# Substitutions in a nanobody designed against HPr

The target was the phosphocarrier protein HPr from Actinomycetota.

Target sequence: MPSTTVTVGSSIGLHARPAALIAEAVAASGVPVTLALPGGEPVDAGSSLMIMTLGATFGTEVVVTSDDQPTLDKIVGMVASDLDA

Starting nanobody, numbered sequentially along the chain: QVQLVESGGGLVQAGGSLRLSCAASGFTSSIYLQGWYRQAPGKQRELVAAIFSNGVLAYGDSVKGRFTISRGNAKNTVYLQMNSLSVEDTAVYYCARTPFSISPSGFTVEGRYWGQGTQVTVSS

This is the structural model for those sequences.
């Protein structure tokens, strides 16, 4: 499965609003996406609660995994962006 | 008229290095991801490395630690330094640029633009 490592661009980390926006985008895509800390257990990126369990803060590396490259690229862009600005 | 111009591909021995470049012109979006994708015969096109407009870097798992993406000072040219190449890196490498928009209602992909592709062949 394609995986991409990207750093978190949201200033508050992957908290409530960034997590909700990512989960909504994953759900709308209809394809599975997971997030993980490097070397950590993957979580379902379709769930904002699961995303928040990562504890990913600004500048933290996150591994994004999906079989659908267009969806993977969008979620990578969202992780990289400051979604709270 | 938007344009992506790639250069730097070719034939290299395993363990060697190549540097790709991609010059973008005509793009007006201030929020974007620009980088490199590759497609080997019989495989899907996959992200290799990308740089976001704010400077954030992204790497595909298979190249992290070996490849480095960077951007020139004028921010219209993106470079991919490929080190420690193996036969598994043989593919057509495409420059691509993806403009985005961010609003209170969400995050939107505004398109996807591709270069012509450049062949990278790694011989053992």
């Amino acid at each position: 499965m394609p995986s991409t490592t990207v750093t978190v661009g949201s200033s508050i980390g992957l908290h409530a609003r960034p997590a909700a926006l990512i989960a909504e985008a994953v759900a709308a895509s209809g394809v599975p996406v997971t997030l993980a800390l490097p070397g950590g257990e993957p979580v379902d990126a379709g769930s904002s609660l699961m995303i928040m369990t990562l504890g990913a803060t600004f500048g933290t590396e996150v591994v994004v995994t999906s079989d659908d490259q267009p969806t993977l690229d969008k979620i990578v862009g969202m992780v990289a962006s400051d979604l709270d600005a | 008229q938007v344009q992506l111009v790639e250069s730097g591909g070719g034939l290299v021995q395993a363990g060697g290095s190549l540097r790709l470049s991609c010059a973008a012109s005509g793009f007006t979006s201030s929020i974007y991801l620009q980088g490199w994708y590759r497609q080997a015969p019989g495989k899907q096109r996959e992200l290799v490395a990308a740089i976001f407009s704010n400077g954030v870097l992204a790497y595909g798992d298979s190249v992290k630690g070996r490849f480095t993406i960077s951007r020139g000072n004028a921010k219209n040219t993106v470079y991919l330094q490929m080190n420690s190449l193996s036969v598994e890196d043989t593919a057509v490498y495409y420059c691509a640029r993806t403009p985005f928009s961010i609003s209170p209602s969400g995050f939107t992909v505004e398109g996807r633009y591709w270069g012509q592709g450049t062949q990278v062949t790694v011989s053992s």

All structures and binding effects here were predicted by a model, and experiments might show otherwise.

## Val109Glu

Val109Glu, in the binder's CDR3 loop, was predicted to bind worse than the starting design, which served as the first parent. Val109 had rested against target Lys74, whereas the glutamate variant could not be placed reliably on HPr. Although glutamate can pair with lysine, much of a lysine side chain is hydrocarbon, and a compact nonpolar neighbor may have suited it better here.

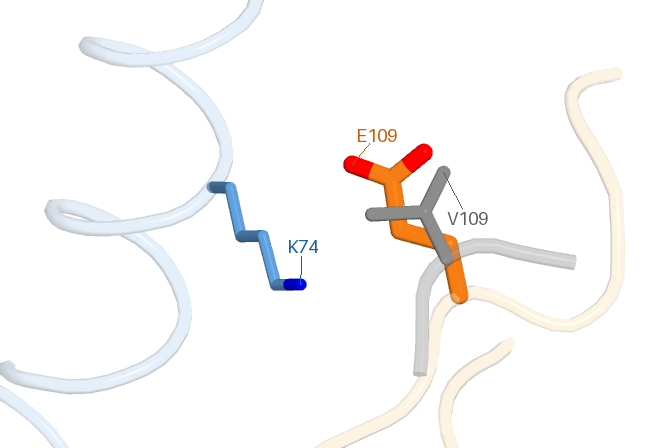
Val109Glu beside target Lys74, with the old side chain in gray, the new one in orange and the target in blue. Only one of the repeated predictions is pictured each time, with dashes for its possible hydrogen bonds; the text counts only contacts that most of the models share.

## Phe107Asp

Replacing Phe107 of CDR3 with aspartate sent computed binding down sharply. In the parent, the ring lay across Lys74, Gly77 and Met78 on a target helix, where the absence of a side chain on glycine leaves room for a flat group. The variant had no dependable binding mode, probably because a short, charged side chain could not cover this patch and would be costly to remove from water.

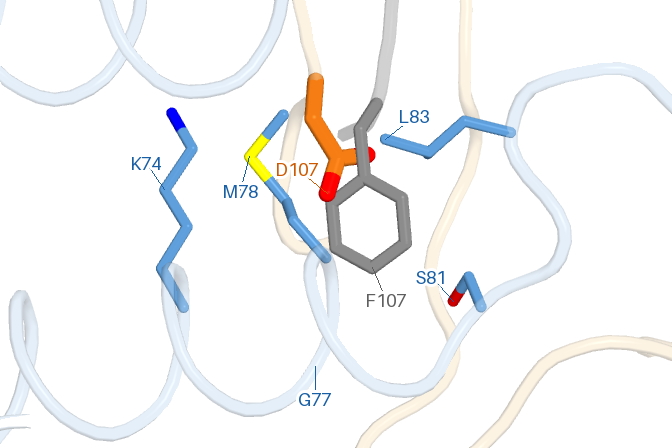
Phe107Asp with target Lys74, Gly77, Met78, Ser81 and Leu83.

## Phe107Asn

The Phe107Asn variant was predicted to bind far worse than the parent. Its position on HPr was uncertain, leaving no identifiable replacement for the ring's contacts with target Lys74, Gly77 and Met78. Asparagine resembles aspartate in size but is neutral, so the two results pointed to lost nonpolar surface more than to charge alone.

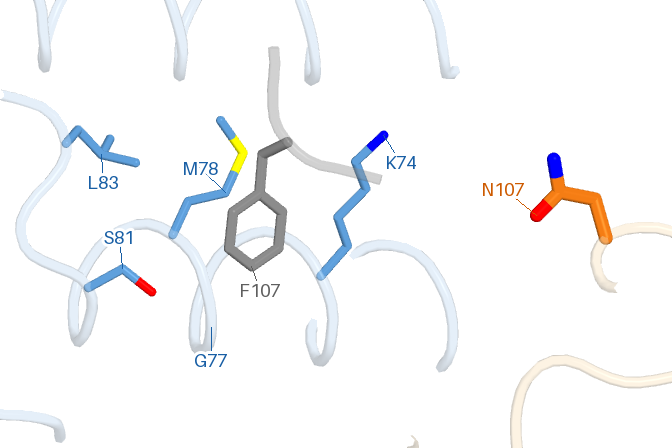
Phe107Asn superimposed on the parent's pose, with target Lys74, Gly77, Met78, Ser81 and Leu83.

## Phe52Leu and Ala58His

Together, the CDR2 substitutions Phe52Leu and Ala58His were expected to reduce affinity greatly. Phe52 had contacted Gly77 and Ala80 on the target helix, and Ala58 had sat against Val6 on a target strand. No reliable complex emerged for the variant. Histidine might have crowded a space that fitted alanine's methyl group, but this comparison alone could not separate the two substitutions.

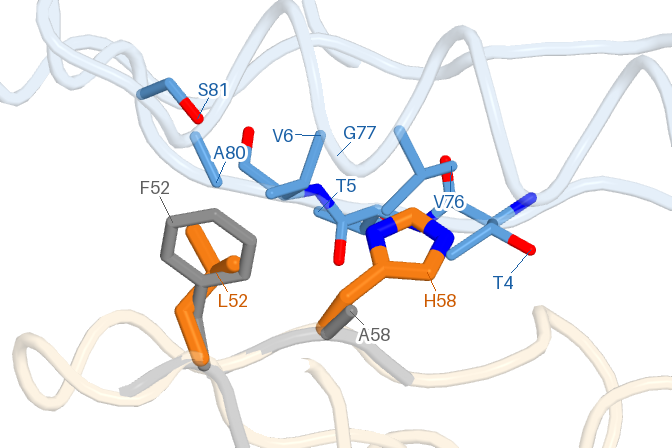
Phe52Leu and Ala58His overlaid on the parent's pose, with target Thr4, Thr5, Val6, Val76, Gly77, Ala80 and Ser81.

## Leu57Ser

Computed binding went down with Leu57Ser in CDR2. The leucine had only grazed target Thr5, Val6 and Thr7, and the serine variant's placement was uncertain. Such light contacts did not readily explain the loss. Leucine may instead have helped hold this stretch of the binder in shape alongside the target strand.

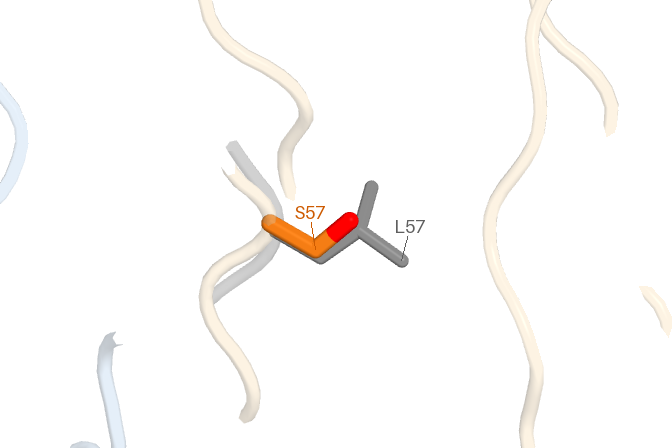
Leu57Ser, with no target residue close enough to be drawn.

## Phe52Asn and Val109Tyr

A variant combining Phe52Asn in CDR2 with Val109Tyr in CDR3 was predicted to bind far worse. It altered both the Phe52 contact with target Gly77 and Ala80 and the Val109 contact with target Lys74, and it gave no trustworthy arrangement on HPr. Added polarity at position 52, added bulk at position 109, or both could have disturbed the fit along the helix.

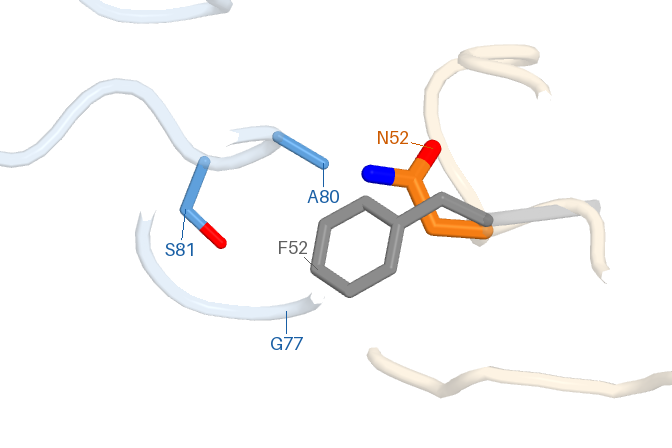
Phe52Asn superimposed on the parent's pose, near target Gly77, Ala80 and Ser81.

## Ser101Thr and Thr108Ser

With Ser101Thr and Thr108Ser, both in CDR3, computed binding fell steeply. Neither original residue had made a consistent contact with HPr, and the variant's binding mode was unresolved, so contacts offered no explanation. Threonine's branched side chain restricts the backbone more than serine's does, and either change might have altered the loop that presented Phe107 and Val109.

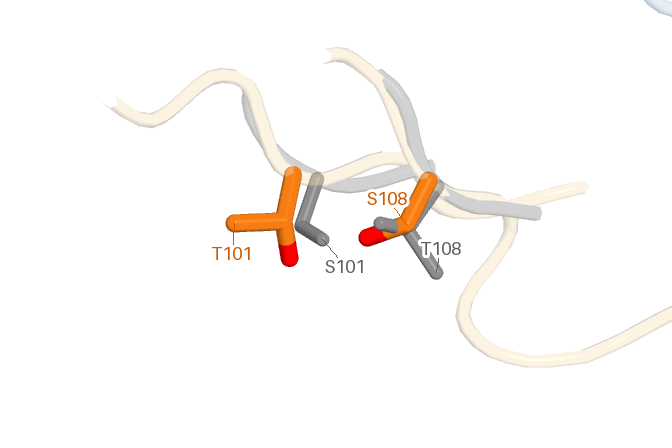
Ser101Thr and Thr108Ser, with no target residue near enough to show.

## Phe107Leu

Leucine in place of binder Phe107 was expected to reduce affinity, though less severely than aspartate or asparagine. Whether it still reached target Lys74, Gly77 and Met78 was unclear, because the modelled complex was unreliable. The milder loss was consistent with leucine retaining part of the ring's nonpolar surface while lacking its broad, flat face.

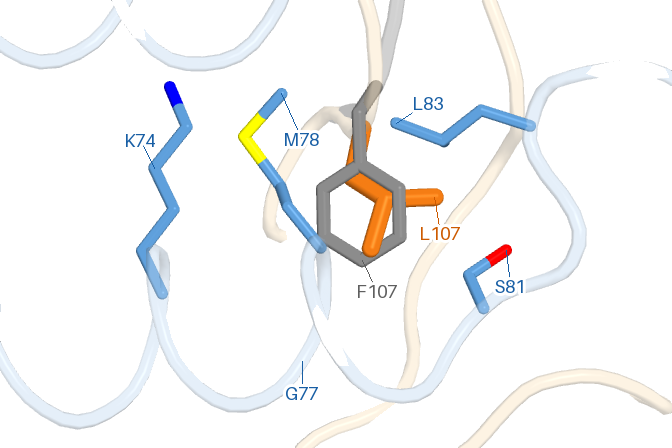
Phe107Leu alongside target Lys74, Gry77, Met78, Ser81 and Leu83.

## Phe107Tyr

Phe107Tyr lowered computed binding by a large margin. Tyrosine retained the ring that had covered target Lys74, Gly77 and Met78, yet the variant could not be positioned with confidence. An aromatic ring was therefore not sufficient. The added hydroxyl may have lacked either room or a hydrogen-bonding partner.

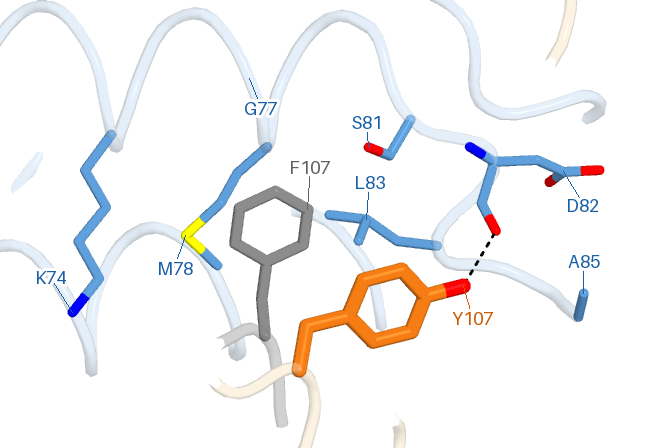
Phe107Tyr with target Lys74, Gly77, Met78, Ser81, Asp82, Leu83 and Ala85.

## Phe107Val

With valine at position 107, the nanobody was predicted to bind far worse. No well-defined contacts replaced those of phenylalanine with target Lys74, Gly77 and Met78. Valine is nonpolar but shorter than leucine, and its larger penalty suggested that reach mattered as well as hydrophobicity. The parent kept Phe107.

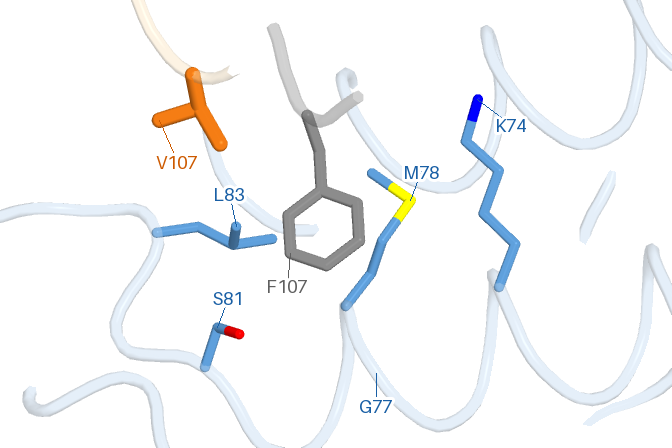
Phe107Val overlaid on the parent's pose, with target Lys74, Gly77, Met78, Ser81 and Leu83.

## Arg112Lys

Arg112Lys in CDR3 left computed binding essentially unchanged. Arginine had formed a salt bridge with Asp73 on the target helix, and lysine formed one too. The positive charge thus appeared to matter more than the group that carried it. The substitution was not retained, and the starting design remained the parent.

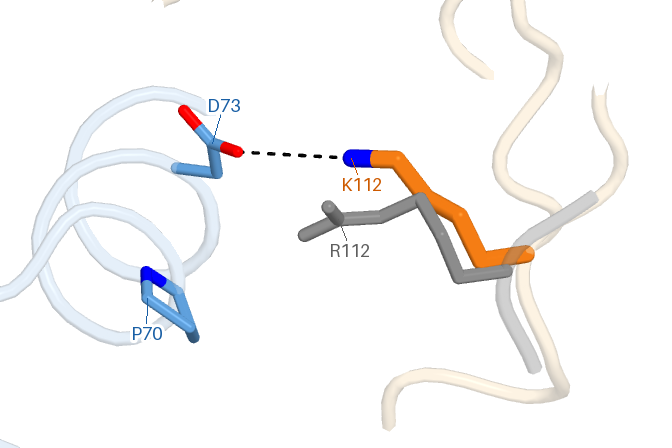
Arg112Lys beside target Pro70 and Asp73.

## Phe52Leu

On its own, Phe52Leu in CDR2 was predicted to bind better, and this variant became the parent. Phenylalanine had contacted target Gly77 and Ala80, whereas leucine lay against Ala80 and Ser81. The backbone of binder Phe107 also gained a hydrogen bond to target Lys74. A smaller side chain that was still nonpolar may have let the binder settle more comfortably against the helix. The result also implicated Ala58His, alone or through the combination, in the earlier loss with Phe52Leu and Ala58His.

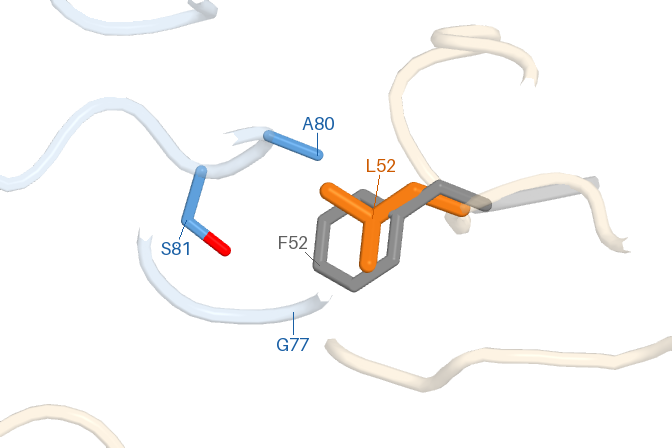
Phe52Leu with target Gly77, Ala80 and Ser81.

## Ile31Leu

Ile31Leu in CDR1 was expected to enhance affinity and was carried forward with Leu52. Ile31 had only brushed target Ser81, and Leu31 made no persistent contact with HPr. Elsewhere, binder Leu52 lost its contact with target Ser81, binder Val56 with target Thr7, and binder Phe100 with target Gly77. These changes did not explain the gain, which may have arisen within the nanobody's own loops.

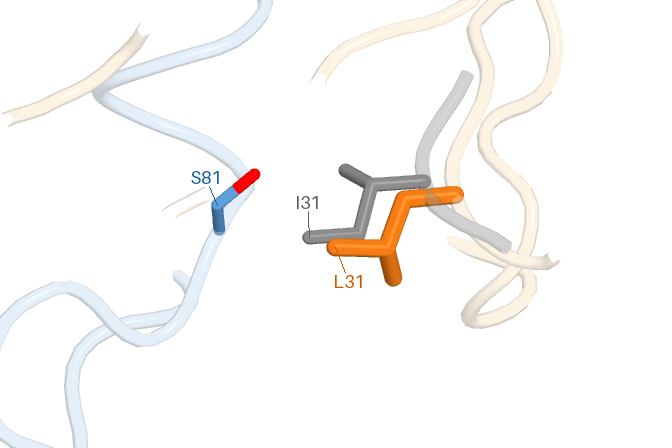
Ile31Leu near target Ser81.

## Val56Tyr

When Val56 of CDR2 became tyrosine, computed binding went down. Valine had touched target Ala80, and tyrosine kept that contact while extending to target Thr7 and Gly9. Binder Phe100 also regained its contact with target Gly77. The wider footprint brought no net benefit, possibly because the large ring and its hydroxyl fitted awkwardly between the target's strand and helix. The parent was unchanged.

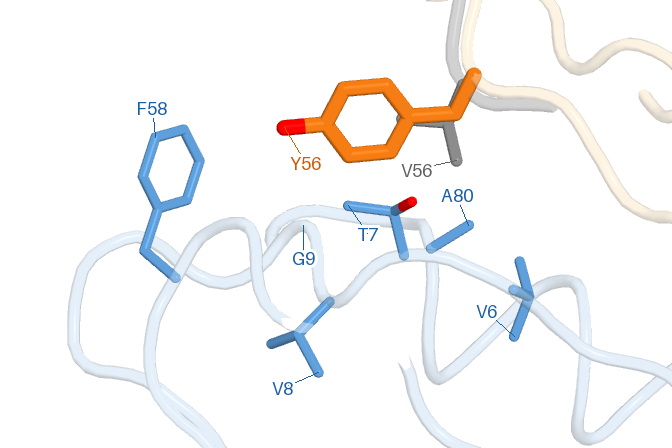
Val56Tyr with target Val6, Thr7, Val8, Gly9, Phe58 and Ala80.

## Val56Ile and Tyr59Leu

The variant carrying Val56Ile and Tyr59Leu in CDR2 was predicted to bind far better and became the new parent. Ile56 contacted target Ala80 as valine had. Leu59 preserved the backbone-to-backbone hydrogen bond with target Thr5, an interaction that requires no particular side chain.

The contacts that changed lay elsewhere. Binder Leu33 and Phe100 came against target Asp73 and Gly77, respectively, while binder Ala58 and Lys64 eased away from target Val6 and Thr5. This pattern suggested a small adjustment toward the helix, perhaps helped by isoleucine's extra carbon, although this variant alone could not assign the gain to either substitution.

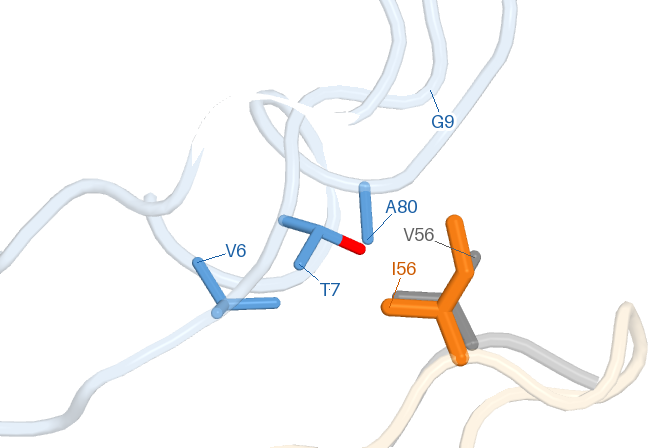
Val56Ile with target Val6, Thr7, Gly9 and Ala80.

## Ala58Tyr

Ala58Tyr in CDR2 was expected to reduce affinity substantially. In the parent, alanine made only glancing contact with target Thr4, Thr5, Val6 and Val76, and with tyrosine no dependable complex was obtained. Light contact evidently did not imply spare room. As with the earlier histidine, a ring here may have obstructed the close approach needed for the neighboring backbone hydrogen bonds.

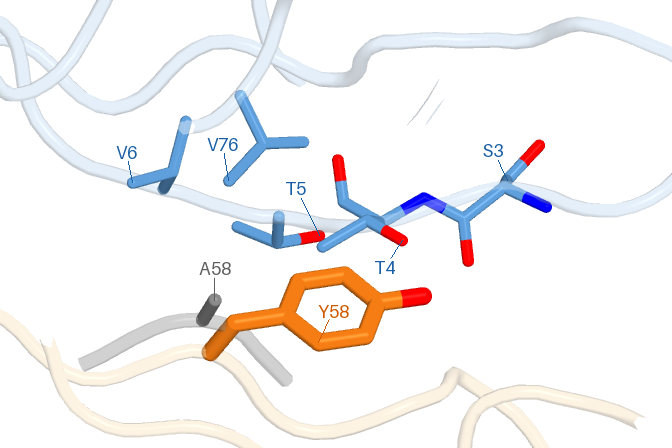
Ala58Tyr superimposed on the parent's pose, with target Ser3, Thr4, Thr5, Val6 and Val76.

## Leu52Ile

Exchanging binder Leu52 for isoleucine gave a variant that was predicted to bind worse. Both residues contacted target Ala80, but binder Leu33 no longer rested against target Asp73. Because the two side chains are equal in size and similarly nonpolar, shape was the likely cause: branching nearer the backbone may have changed how the binder sat on the helix. Leu52 was retained.

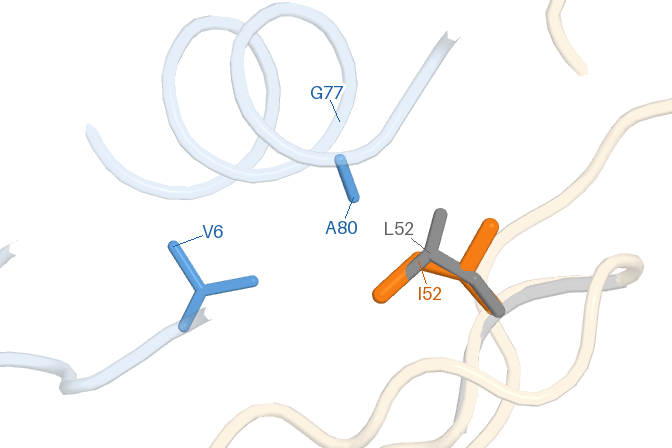
Leu52Ile beside target Val6, Gly77 and Ala80.

## Ser105Gly

Computed binding held about level with Ser105Gly in CDR3. Neither serine nor glycine engaged HPr consistently, and the loop appeared to tolerate the loss of this side chain. The substitution was not carried forward.

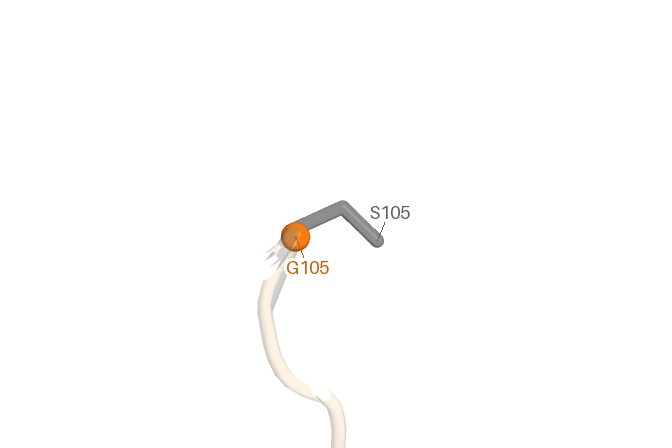
Ser105Gly, with no target residue within drawing range.

## Ile56Val

Returning binder Ile56 to valine, with Leu59 still present, drove computed binding far down. Isoleucine had contacted target Ala80, whereas valine had no stable partner and the nanobody shifted on HPr. This reversal isolated position 56 and indicated that Leu59 could not sustain the earlier gain without isoleucine. The extra carbon probably filled space that valine left open, without the bulk of tyrosine. The parent kept Ile56.

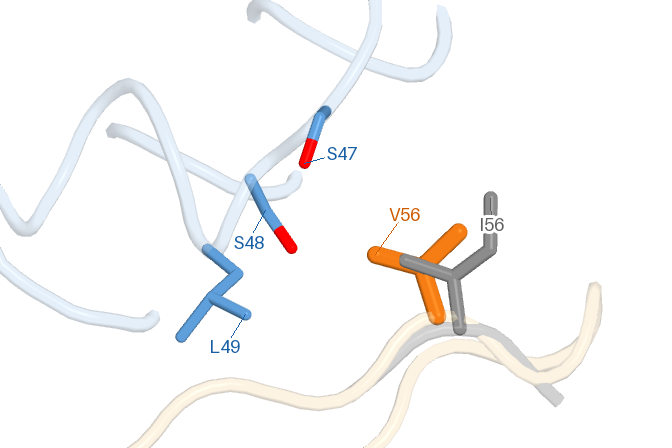
Ile56Val with the parent overlaid on the variant's pose, near target Ser47, Ser48 and Leu49.

## The design with Ile31Leu, Phe52Leu, Val56Ile and Tyr59Leu

The best design of the series carried these four substitutions. It was predicted to bind far better than the starting nanobody, and its interface was modelled with confidence.

Final sequence: QVQLVESGGGLVQAGGSLRLSCAASGFTSSLYLQGWYRQAPGKQRELVAAILSNGILALGDSVKGRFTISRGNAKNTVYLQMNSLSVEDTAVYYCARTPFSISPSGFTVEGRYWGQGTQVTVSS

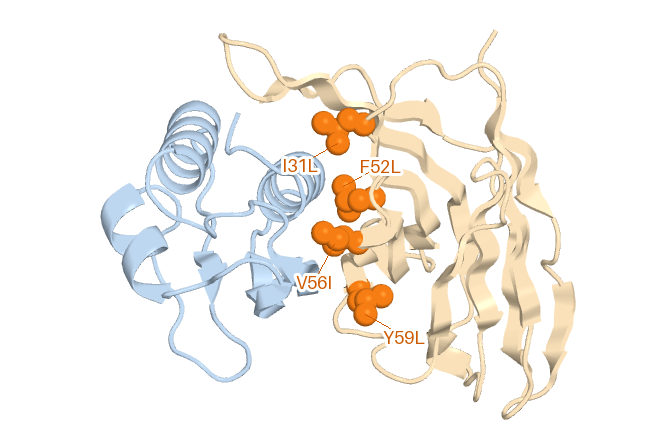
The whole final complex, with HPr in pale blue, the nanobody in pale orange and the side chains that differ from the start as orange spheres.

## What the predictions favored against HPr

The predictions favored closely fitted nonpolar side chains along the target helix. Binder Phe107 covered target Lys74, Gly77 and Met78, supported by binder Val109 at Lys74 and binder Phe100 at Gly77. Around target Ala80, medium-sized aliphatic residues fared best, specifically leucine at binder position 52 and isoleucine at 56, while binder Asn54 hydrogen-bonded to the Ala80 backbone.

Polar contacts flanked this patch. Target Asp73 formed a hydrogen bond with framework Tyr37 and a salt bridge with binder position 112, where arginine and lysine served about equally, and it also contacted binder Leu33. Along the target strand, binder Leu59 and Asp61 made backbone hydrogen bonds with target Thr5 and Ser3, and framework Leu47 lay against target Thr4. Of these binder positions, only 59 and 112 were varied, so the roles of the others rested on the modelled structure alone.

The predictions disfavored every tested replacement of binder Phe107, especially short or polar ones, as well as glutamate at 109, isoleucine at 52, valine or tyrosine at 56, and bulky rings in place of Ala58. Positions with little direct contact also mattered: leucine was preferred at 31 and 57, and the paired changes at 101 and 108 were poorly tolerated. Overall, predicted binding was best with phenylalanine at 107, precisely shaped aliphatic side chains at 52 and 56, a small residue at 58 and a positive charge facing target Asp73.